Scientist: The target is DNA polymerase III subunit chi from Burkholderiales: MTLHVSFYSDAADPLHFACRLIRRALASGKPVGVCVDAAQATRLDELLWSFDAAEFIPHRRWDGATAPAPGEVLLVDDAARLPHRGLLLNLRDDMPSDALAFERVLEVIGQAPERVQAGRARYRVYQQSGAKLDHFSAAG

The starting nanobody, numbered sequentially along its chain, is: QVQLVESGGGLVRTGGSLRLSCAASGSTSGLGGMKWYRQAPGLQREWIATIDNKGDVDYASSVEGRFTGSRENEETVYLYLNNLEPEDTAVYYCEVTNWVTDETYWGQGTQVTVSS

Predicted complex (target, then binder):
């Protein structure tokens, strides 16, 4: 099985773009996890609550124990903590732990130069690991 | 590292059509959307279309409705030139930037000449 990684570069508002990607990822019917640091997790949680009042996105910070509801998005600071290996959305600069075990990884890259450099480094790691890679613009 | 080769140019009468192609070879991982430009004699190079990796196309207003871009695969795109006019006479170039390396590549160009 070959990991599929999609990079979305040049995002002006990476967390808002991530909300749109999460909604699309949920349409696949596969479990979705988000790897995000604690500060951004707070902001993402707020955005997910208010992102679309008509189509609420079930989500919570993963507690390690309580079985998730179907379609519930889990927020973690370490991808290895997820109880599944379905779809992973990465918002951290670090290479996600256990990344190659996931069915698919979605990488959202903001515009700040350090974010771009970190994203390019992860791209090279995925490439060297034999992953199928796609690249799209998140501008606009 | 990456070579871009345009083809399909030639001489055509006003109202005619051509299909241009751009093929990338070499280290093609990480390439962004492929862009088409043209340069008429004595003028600056003009952006005319961008074909992204999903196959979606943005056009310059000067060619919208007459030119159609499409993507065959990760390495090859086409530009269909319809209802050509003498003002479309130019060398047509493709261009791509590798997102990972930030390097930009240009082809050598293909001449399109539209006669009255």
């Amino acid at each position: 099985m070959t990991l599929h990684v999609s990079f979305y570069s040049d995002a002006a508002d990476p967390l808002h773009f991530a909300c749109r990607l999460i909604r699309r990822a949920l349409a696949s019917g596969k479990p979705v996890g988000v790897c995000v640091d604690a500060a951004q997790a707070t902001r993402l949680d707020e955005l997910l609550w208010s992102f679309d009042a008509a189509e609420f996105i079930p989500h919570r910070r993963w507690d390690g124990a309580t079985a998730p509801a179907p379609g519930e998005v889990l927020l973690v600071d370490d991808a290895a903590r997820l109880p599944h290996r379905g779809l992973l959305l990465n918002l951290r600069d670090d290479m996600p732990s256990d990344a190659l075990a996931f069915e698919r990884v979605l990488e959202v890259i903001g515009q700040a130069p350090e974010r771009v450099q970190a994203g390019r480094a992860r791209y090279r790691v995925y490439q060297q690991s034999g992953a199928k890679l796609d690249h799209f613009s998140a501008a606009g | 590292q990456v070579q871009l080769v345009e083809s399909g140019g030639g001489l055509v009468r006003t109202g005619g059509s051509l299909r241009l192609s751009c093929a990338a070879s070499g280290s093609t991982s990480g390439l962004g959307g492929m862009k088409w430009y043209r340069q008429a004699p004595g003028l600056q190079r003009e952006w005319i279309a961008t074909i992204d990796n999903k196959g979606d196309v943005d056009y310059a207003s000067s060619v919208e409705g007459r030119f159609t871009g499409s993507r065959e695969n990760e390495e090859t795109v086409y530009l269909y030139l319809n209802n050509l006019e003498p003002e479309d006479t130019a060398v047509y170039y493709c261009e791509v930037t590798n997102w990972v390396t930030d390097e930009t590549y240009w082809g050598q160009g293909t001449q399109v000449t539209v006669s009255s």

Colleague: Every structure and outcome here is a computational prediction, not a measurement.

Scientist: The first round is V100G in CDR3. Val100 rests against target Tyr123 and Arg124, and its backbone hydrogen-bonds to Arg120 and Arg124. What happens?

Colleague: It ranks higher and becomes the running best. Gly100 only grazes those residues, but the binder's Ser29 and Gly30 trade their hydrogen bonds to the target helix for bonds to Leu133, and its Glu74 gains a salt bridge with target Lys132. Losing the side chain may let the binder settle differently.

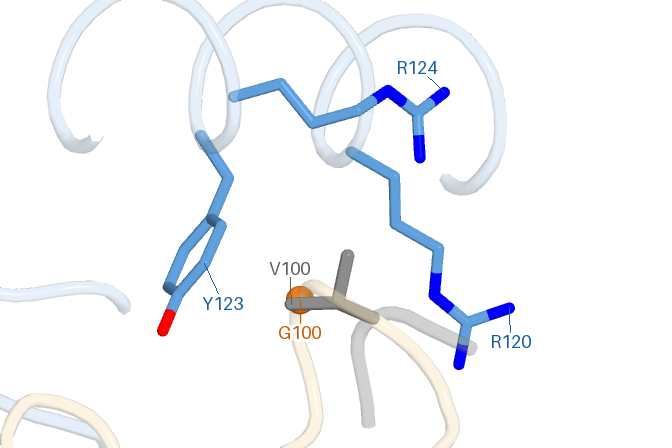
V100G near Arg120, Tyr123 and Arg124, with the old side chain gray, the new residue orange and target residues blue. Here and below, any dashes link polar atoms that lie close in one sampled model; the text follows the consensus of the predictions, so the two can differ.

Scientist: What about N53T in CDR2? Asn53 hydrogen-bonds to the backbone of target His135 and lies against Phe136.

Colleague: Predicted binding is weaker. Thr53 keeps the bond, but both it and binder Lys54 lose Phe136, and Glu74's salt bridge goes. Branched threonine may fit this pose less well.

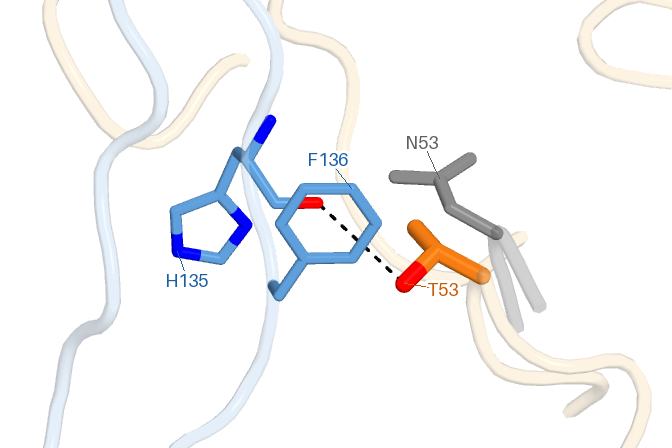
N53T beside target His135 and Phe136.

Scientist: And N98S, where CDR3's Asn98 hydrogen-bonds to target Tyr123?

Colleague: That scores below the running best. Ser98 hardly reaches Tyr123, probably being too short, although binder Ser29 gains a backbone bond there.

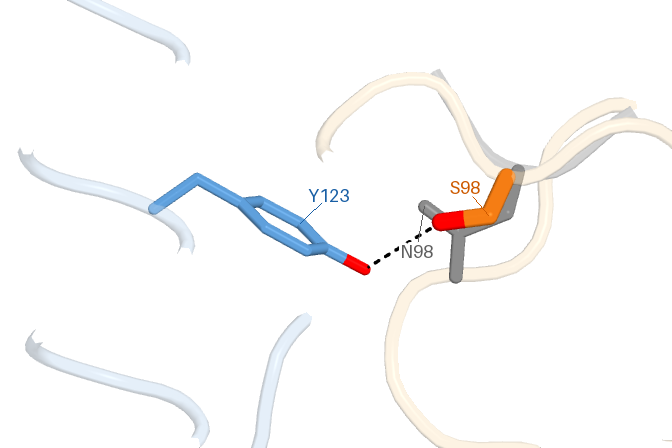
N98S beside target Tyr123.

Scientist: Next is D58W in CDR2. Asp58 has no consistent contact with the target.

Colleague: It comes out far behind in the prediction, with no reliable pose. The contacts don't explain why.

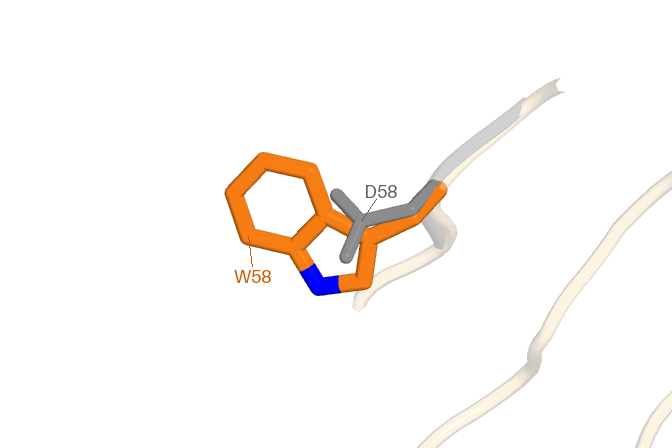
D58W laid onto the earlier pose, with no target residue close enough to draw.

Scientist: How does G30I fare? In CDR1, Gly30 shares a backbone hydrogen bond with target Leu133.

Colleague: It ranks far lower, and the binder can't be placed confidently. Such close backbone pairing may leave no room for isoleucine.

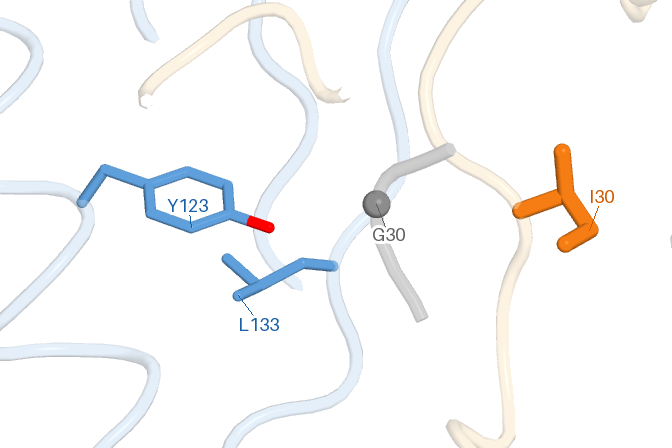
G30I laid onto the earlier pose, near target Tyr123 and Leu133.

Scientist: And G30F, replacing the same glycine next to Leu133?

Colleague: It too scores far below the running best, with an uncertain pose. A flat ring and a branched chain fare alike, suggesting that bulk is the trouble.

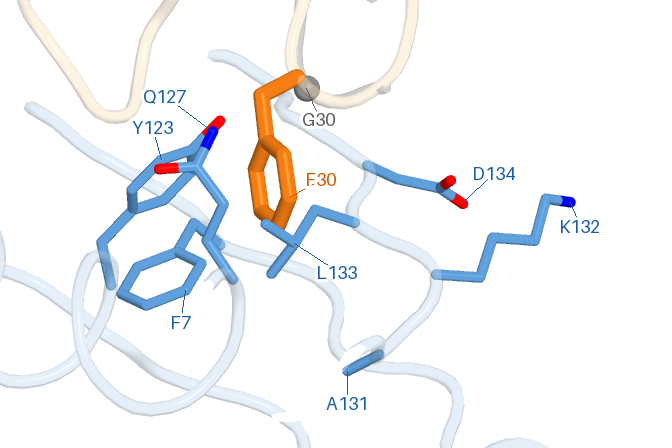
G30F laid onto the earlier pose, near target residues including Phe7, Tyr123 and Leu133.

Scientist: What does G100L do? Gly100 just brushes target Arg120, Tyr123 and Arg124.

Colleague: Predicted binding is much weaker, and no dependable pose emerges. Leucine probably crowds the helix, consistent with glycine outranking valine.

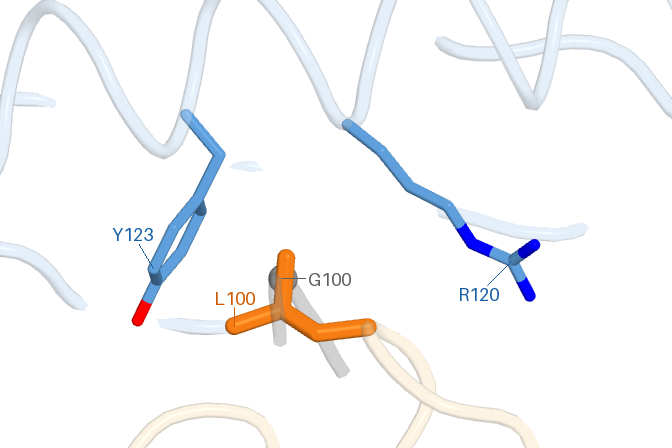
G100L near target Arg120 and Tyr123.

Scientist: This round combines N53T, D58W and T101Y. Asn53 contacts target His135 and Phe136, Asp58 has no regular partner, and CDR3's Thr101 skims target Tyr123 and Gln127.

Colleague: Together they come out ahead in the prediction and become the running best. The pose shifts: Thr53 hydrogen-bonds to target His4 and Asp134, Trp58 packs against Arg24 and Phe136, and Tyr101 leans on Arg124. Binder Gly33 and Lys35 gain bonds to target Asp134 and His135 respectively, while the Leu133 bonds go.

N53T and D58W each ranked lower alone, so their value seems to depend on the new pose. No single substitution can take the credit.

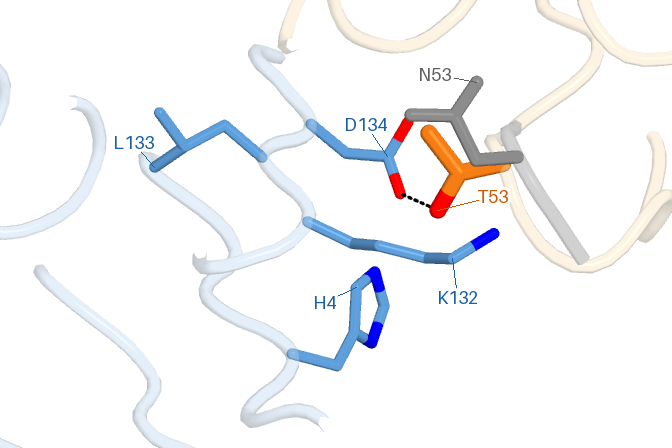
N53T near target His4, Lys132, Leu133 and Asp134, with the old binder laid onto the new pose.

Scientist: Now D52N in CDR2. Asp52 sits against target Asp134, a like charge.

Colleague: The variant is predicted to bind much more weakly. Asn52 still touches Asp134, but binder Lys35 loses its bonds to target His135, and binder Thr50 leaves Phe136. Perhaps the aspartate's charge holds Lys35 in place, which could outweigh any repulsion.

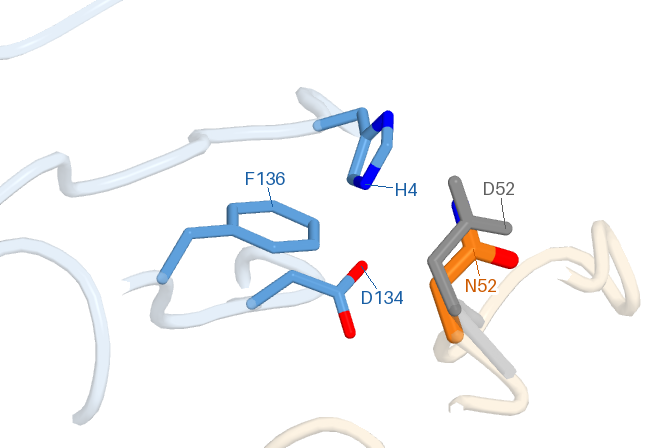
D52N near target His4, Asp134 and Phe136.

Scientist: What of W99D? CDR3's Trp99 nestles among target Phe7, Ser9, Ile109, Val116, Gly119, Arg120, Tyr123 and His135, with a backbone bond to Arg120.

Colleague: It ranks far lower, without a trustworthy pose. A small, charged aspartate presumably cannot fill this largely hydrophobic pocket between helix and strands, and would be costly to bury.

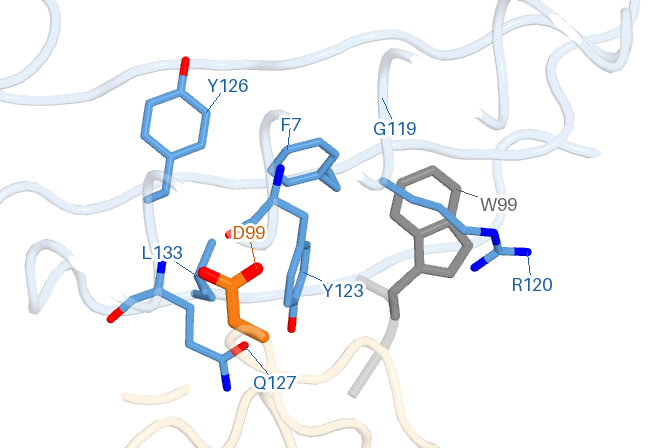
W99D laid onto the earlier pose, near target residues including Phe7, Gly119, Arg120 and Tyr123.

Scientist: Then K54R in CDR2. Lys54 touches target His4 and lies near the similarly charged Arg104.

Colleague: It scores above the running best and replaces it. Arg54 packs against both residues, though Lys35 loses its side-chain bond to His135. The broad guanidinium group may offer enough contact to offset the like charges.

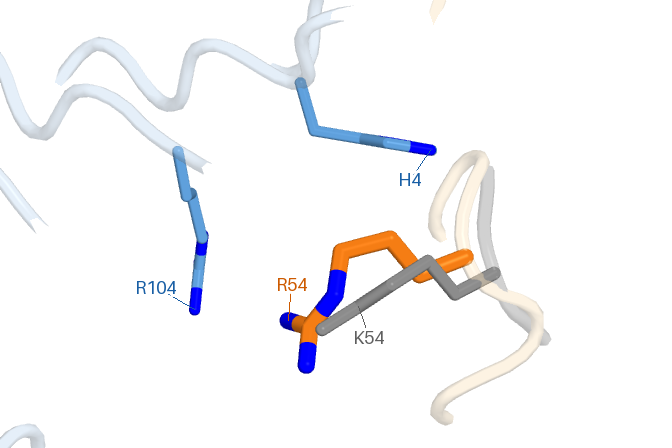
K54R beside target His4 and Arg104.

Scientist: How about T53N, R54E and Y101D together? Thr53 bonds to target Asp134, Arg54 contacts His4 and Arg104, and Tyr101 rests on Arg124.

Colleague: The combination ranks lower. Asn53 keeps the Asp134 bonds and adds contacts with target Lys132 and Leu133, but Glu54 retains only His4, Asp101 scarcely meets Arg124, and Glu74's salt bridge disappears. Lost packing may matter, though the substitutions' effects can't be separated.

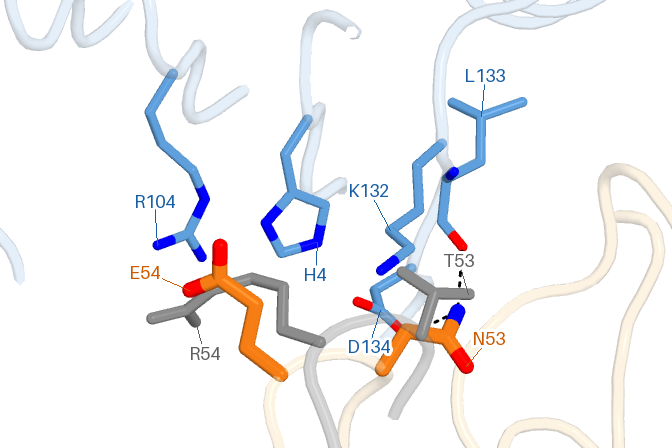
T53N and R54E near target His4, Arg104, Lys132, Leu133 and Asp134.

Scientist: And G100V, restoring the starting residue? Gly100's backbone now hydrogen-bonds to target Arg124.

Colleague: It falls far behind in the prediction, with no convincing placement. The starting pose accommodated valine, but the shifted one seems to leave less room.

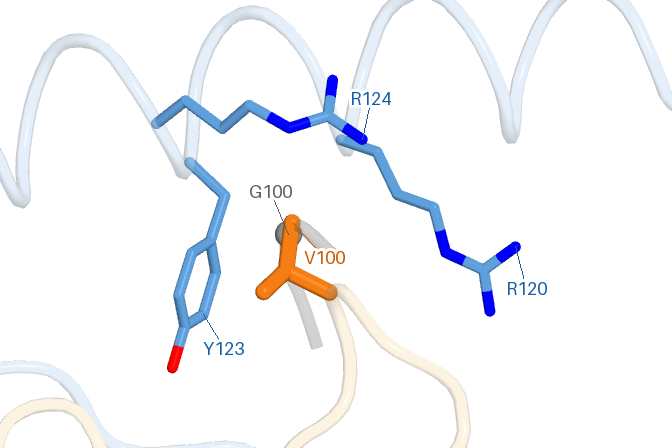
G100V near target Arg120, Tyr123 and Arg124.

Scientist: Next come G32D, G33F and R54S together. In CDR1, Gly32 grazes target Leu133 and Asp134, and Gly33's backbone bonds to Asp134. Arg54 contacts His4 and Arg104.

Colleague: They score far below the running best, leaving the pose unresolved. Added charge near Asp134, added bulk against the strand or lost arginine packing could each contribute.

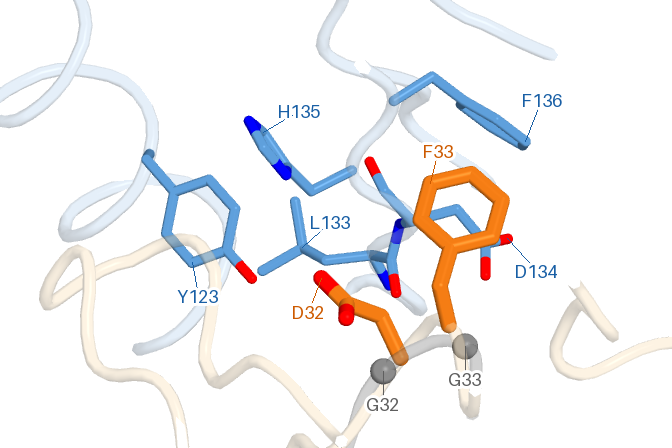
G33F and G32D laid onto the earlier pose, near target residues including Leu133, Asp134 and His135.

Scientist: What about Y101T alone, with Tyr101 lying against target Arg124?

Colleague: Predicted binding is far weaker. Thr101 makes no lasting contact, and binder Trp99 loses target Val116. This supports a role for the tyrosine in this pose, probably because its ring offers arginine a surface that threonine and aspartate lack.

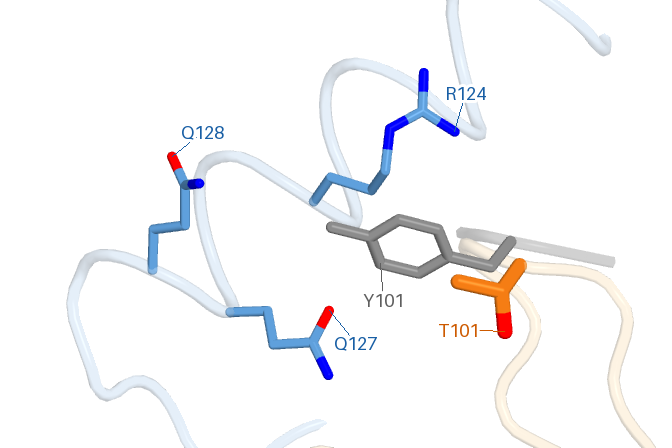
Y101T near target Arg124, Gln127 and Gln128.

Scientist: And R54D, reversing the charge that touches target His4 and Arg104?

Colleague: It ranks about level, so Arg54 stays. Asp54 hydrogen-bonds to His4 and forms a salt bridge with target Lys132, while binder Glu74 loses its own. That exchange may roughly cancel out, and positive charge appears unnecessary here.

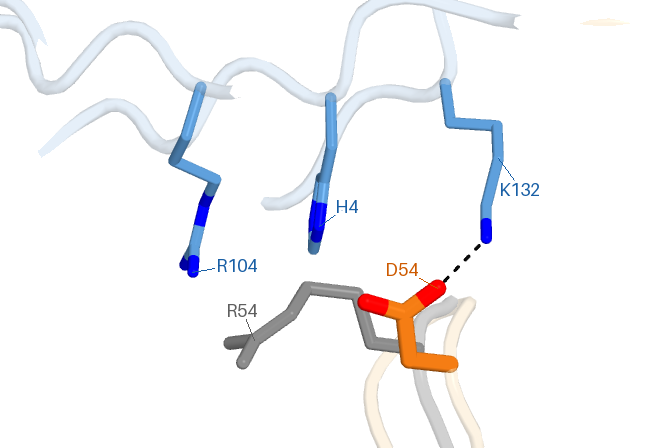
R54D near target His4, Arg104 and Lys132.

Scientist: What does S29N do in CDR1? Ser29 currently has no stable contact with the target.

Colleague: It is predicted to bind more tightly and is kept. Asn29 packs against target Gln127 and bonds to it through its own backbone. Binder Gly30 regains Leu133, Lys35 regains the His135 side chain, and Thr97 bonds to Tyr123, although Gly33 loses Asp134. The longer side chain may help seat the loop.

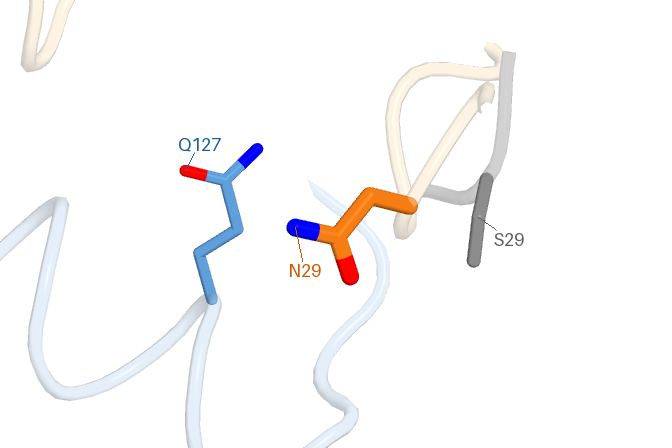
S29N beside target Gln127.

Scientist: Which design is best overall?

Colleague: The one carrying S29N, N53T, K54R, D58W, V100G and T101Y. It ranks far higher than the start, with a confidently predicted interface: QVQLVESGGGLVRTGGSLRLSCAASGSTNGLGGMKWYRQAPGLQREWIATIDTRGDVWYASSVEGRFTGSRENEETVYLYLNNLEPEDTAVYYCEVTNWGYDETYWGQGTQVTVSS

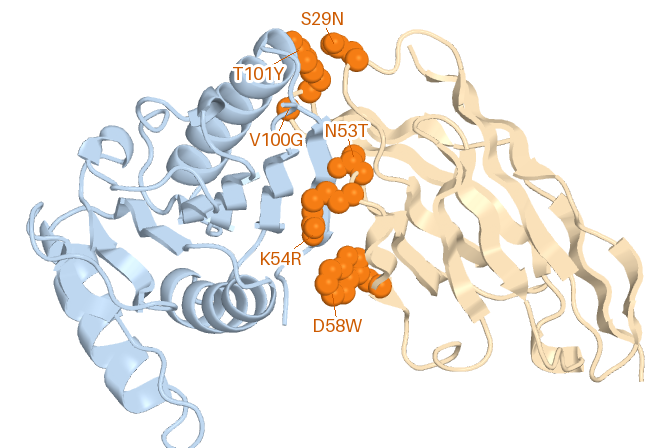
The final complex, with the target pale blue, the binder pale orange and side chains that differ from the start as orange spheres.

Scientist: So what does this target want from a binder?

Colleague: The predictions favor a large aromatic anchor, Trp99, in the pocket lined by target Phe7, Ile109 and Tyr123. Beside it, they favor Gly100 against the helix and Tyr101 on target Arg124, with Asp102 pairing with Arg120 and Asn29 meeting Gln127.

Along the target's Lys132 to Phe136 strand, they favor tiny Gly30 for backbone pairing and acidic Asp52, with hydrogen bonds from Lys35 and Thr53 and a salt bridge from Glu74. Trp58 covers target Arg24 and Phe136, but it and Thr53 were favored only when introduced together with Tyr101. Binder position 54 accepts arginine or aspartate.

They argue against bulk at binder positions 30 and 100, shortening Asn98, neutralizing Asp52, and swapping Trp99 or Tyr101 for small polar residues.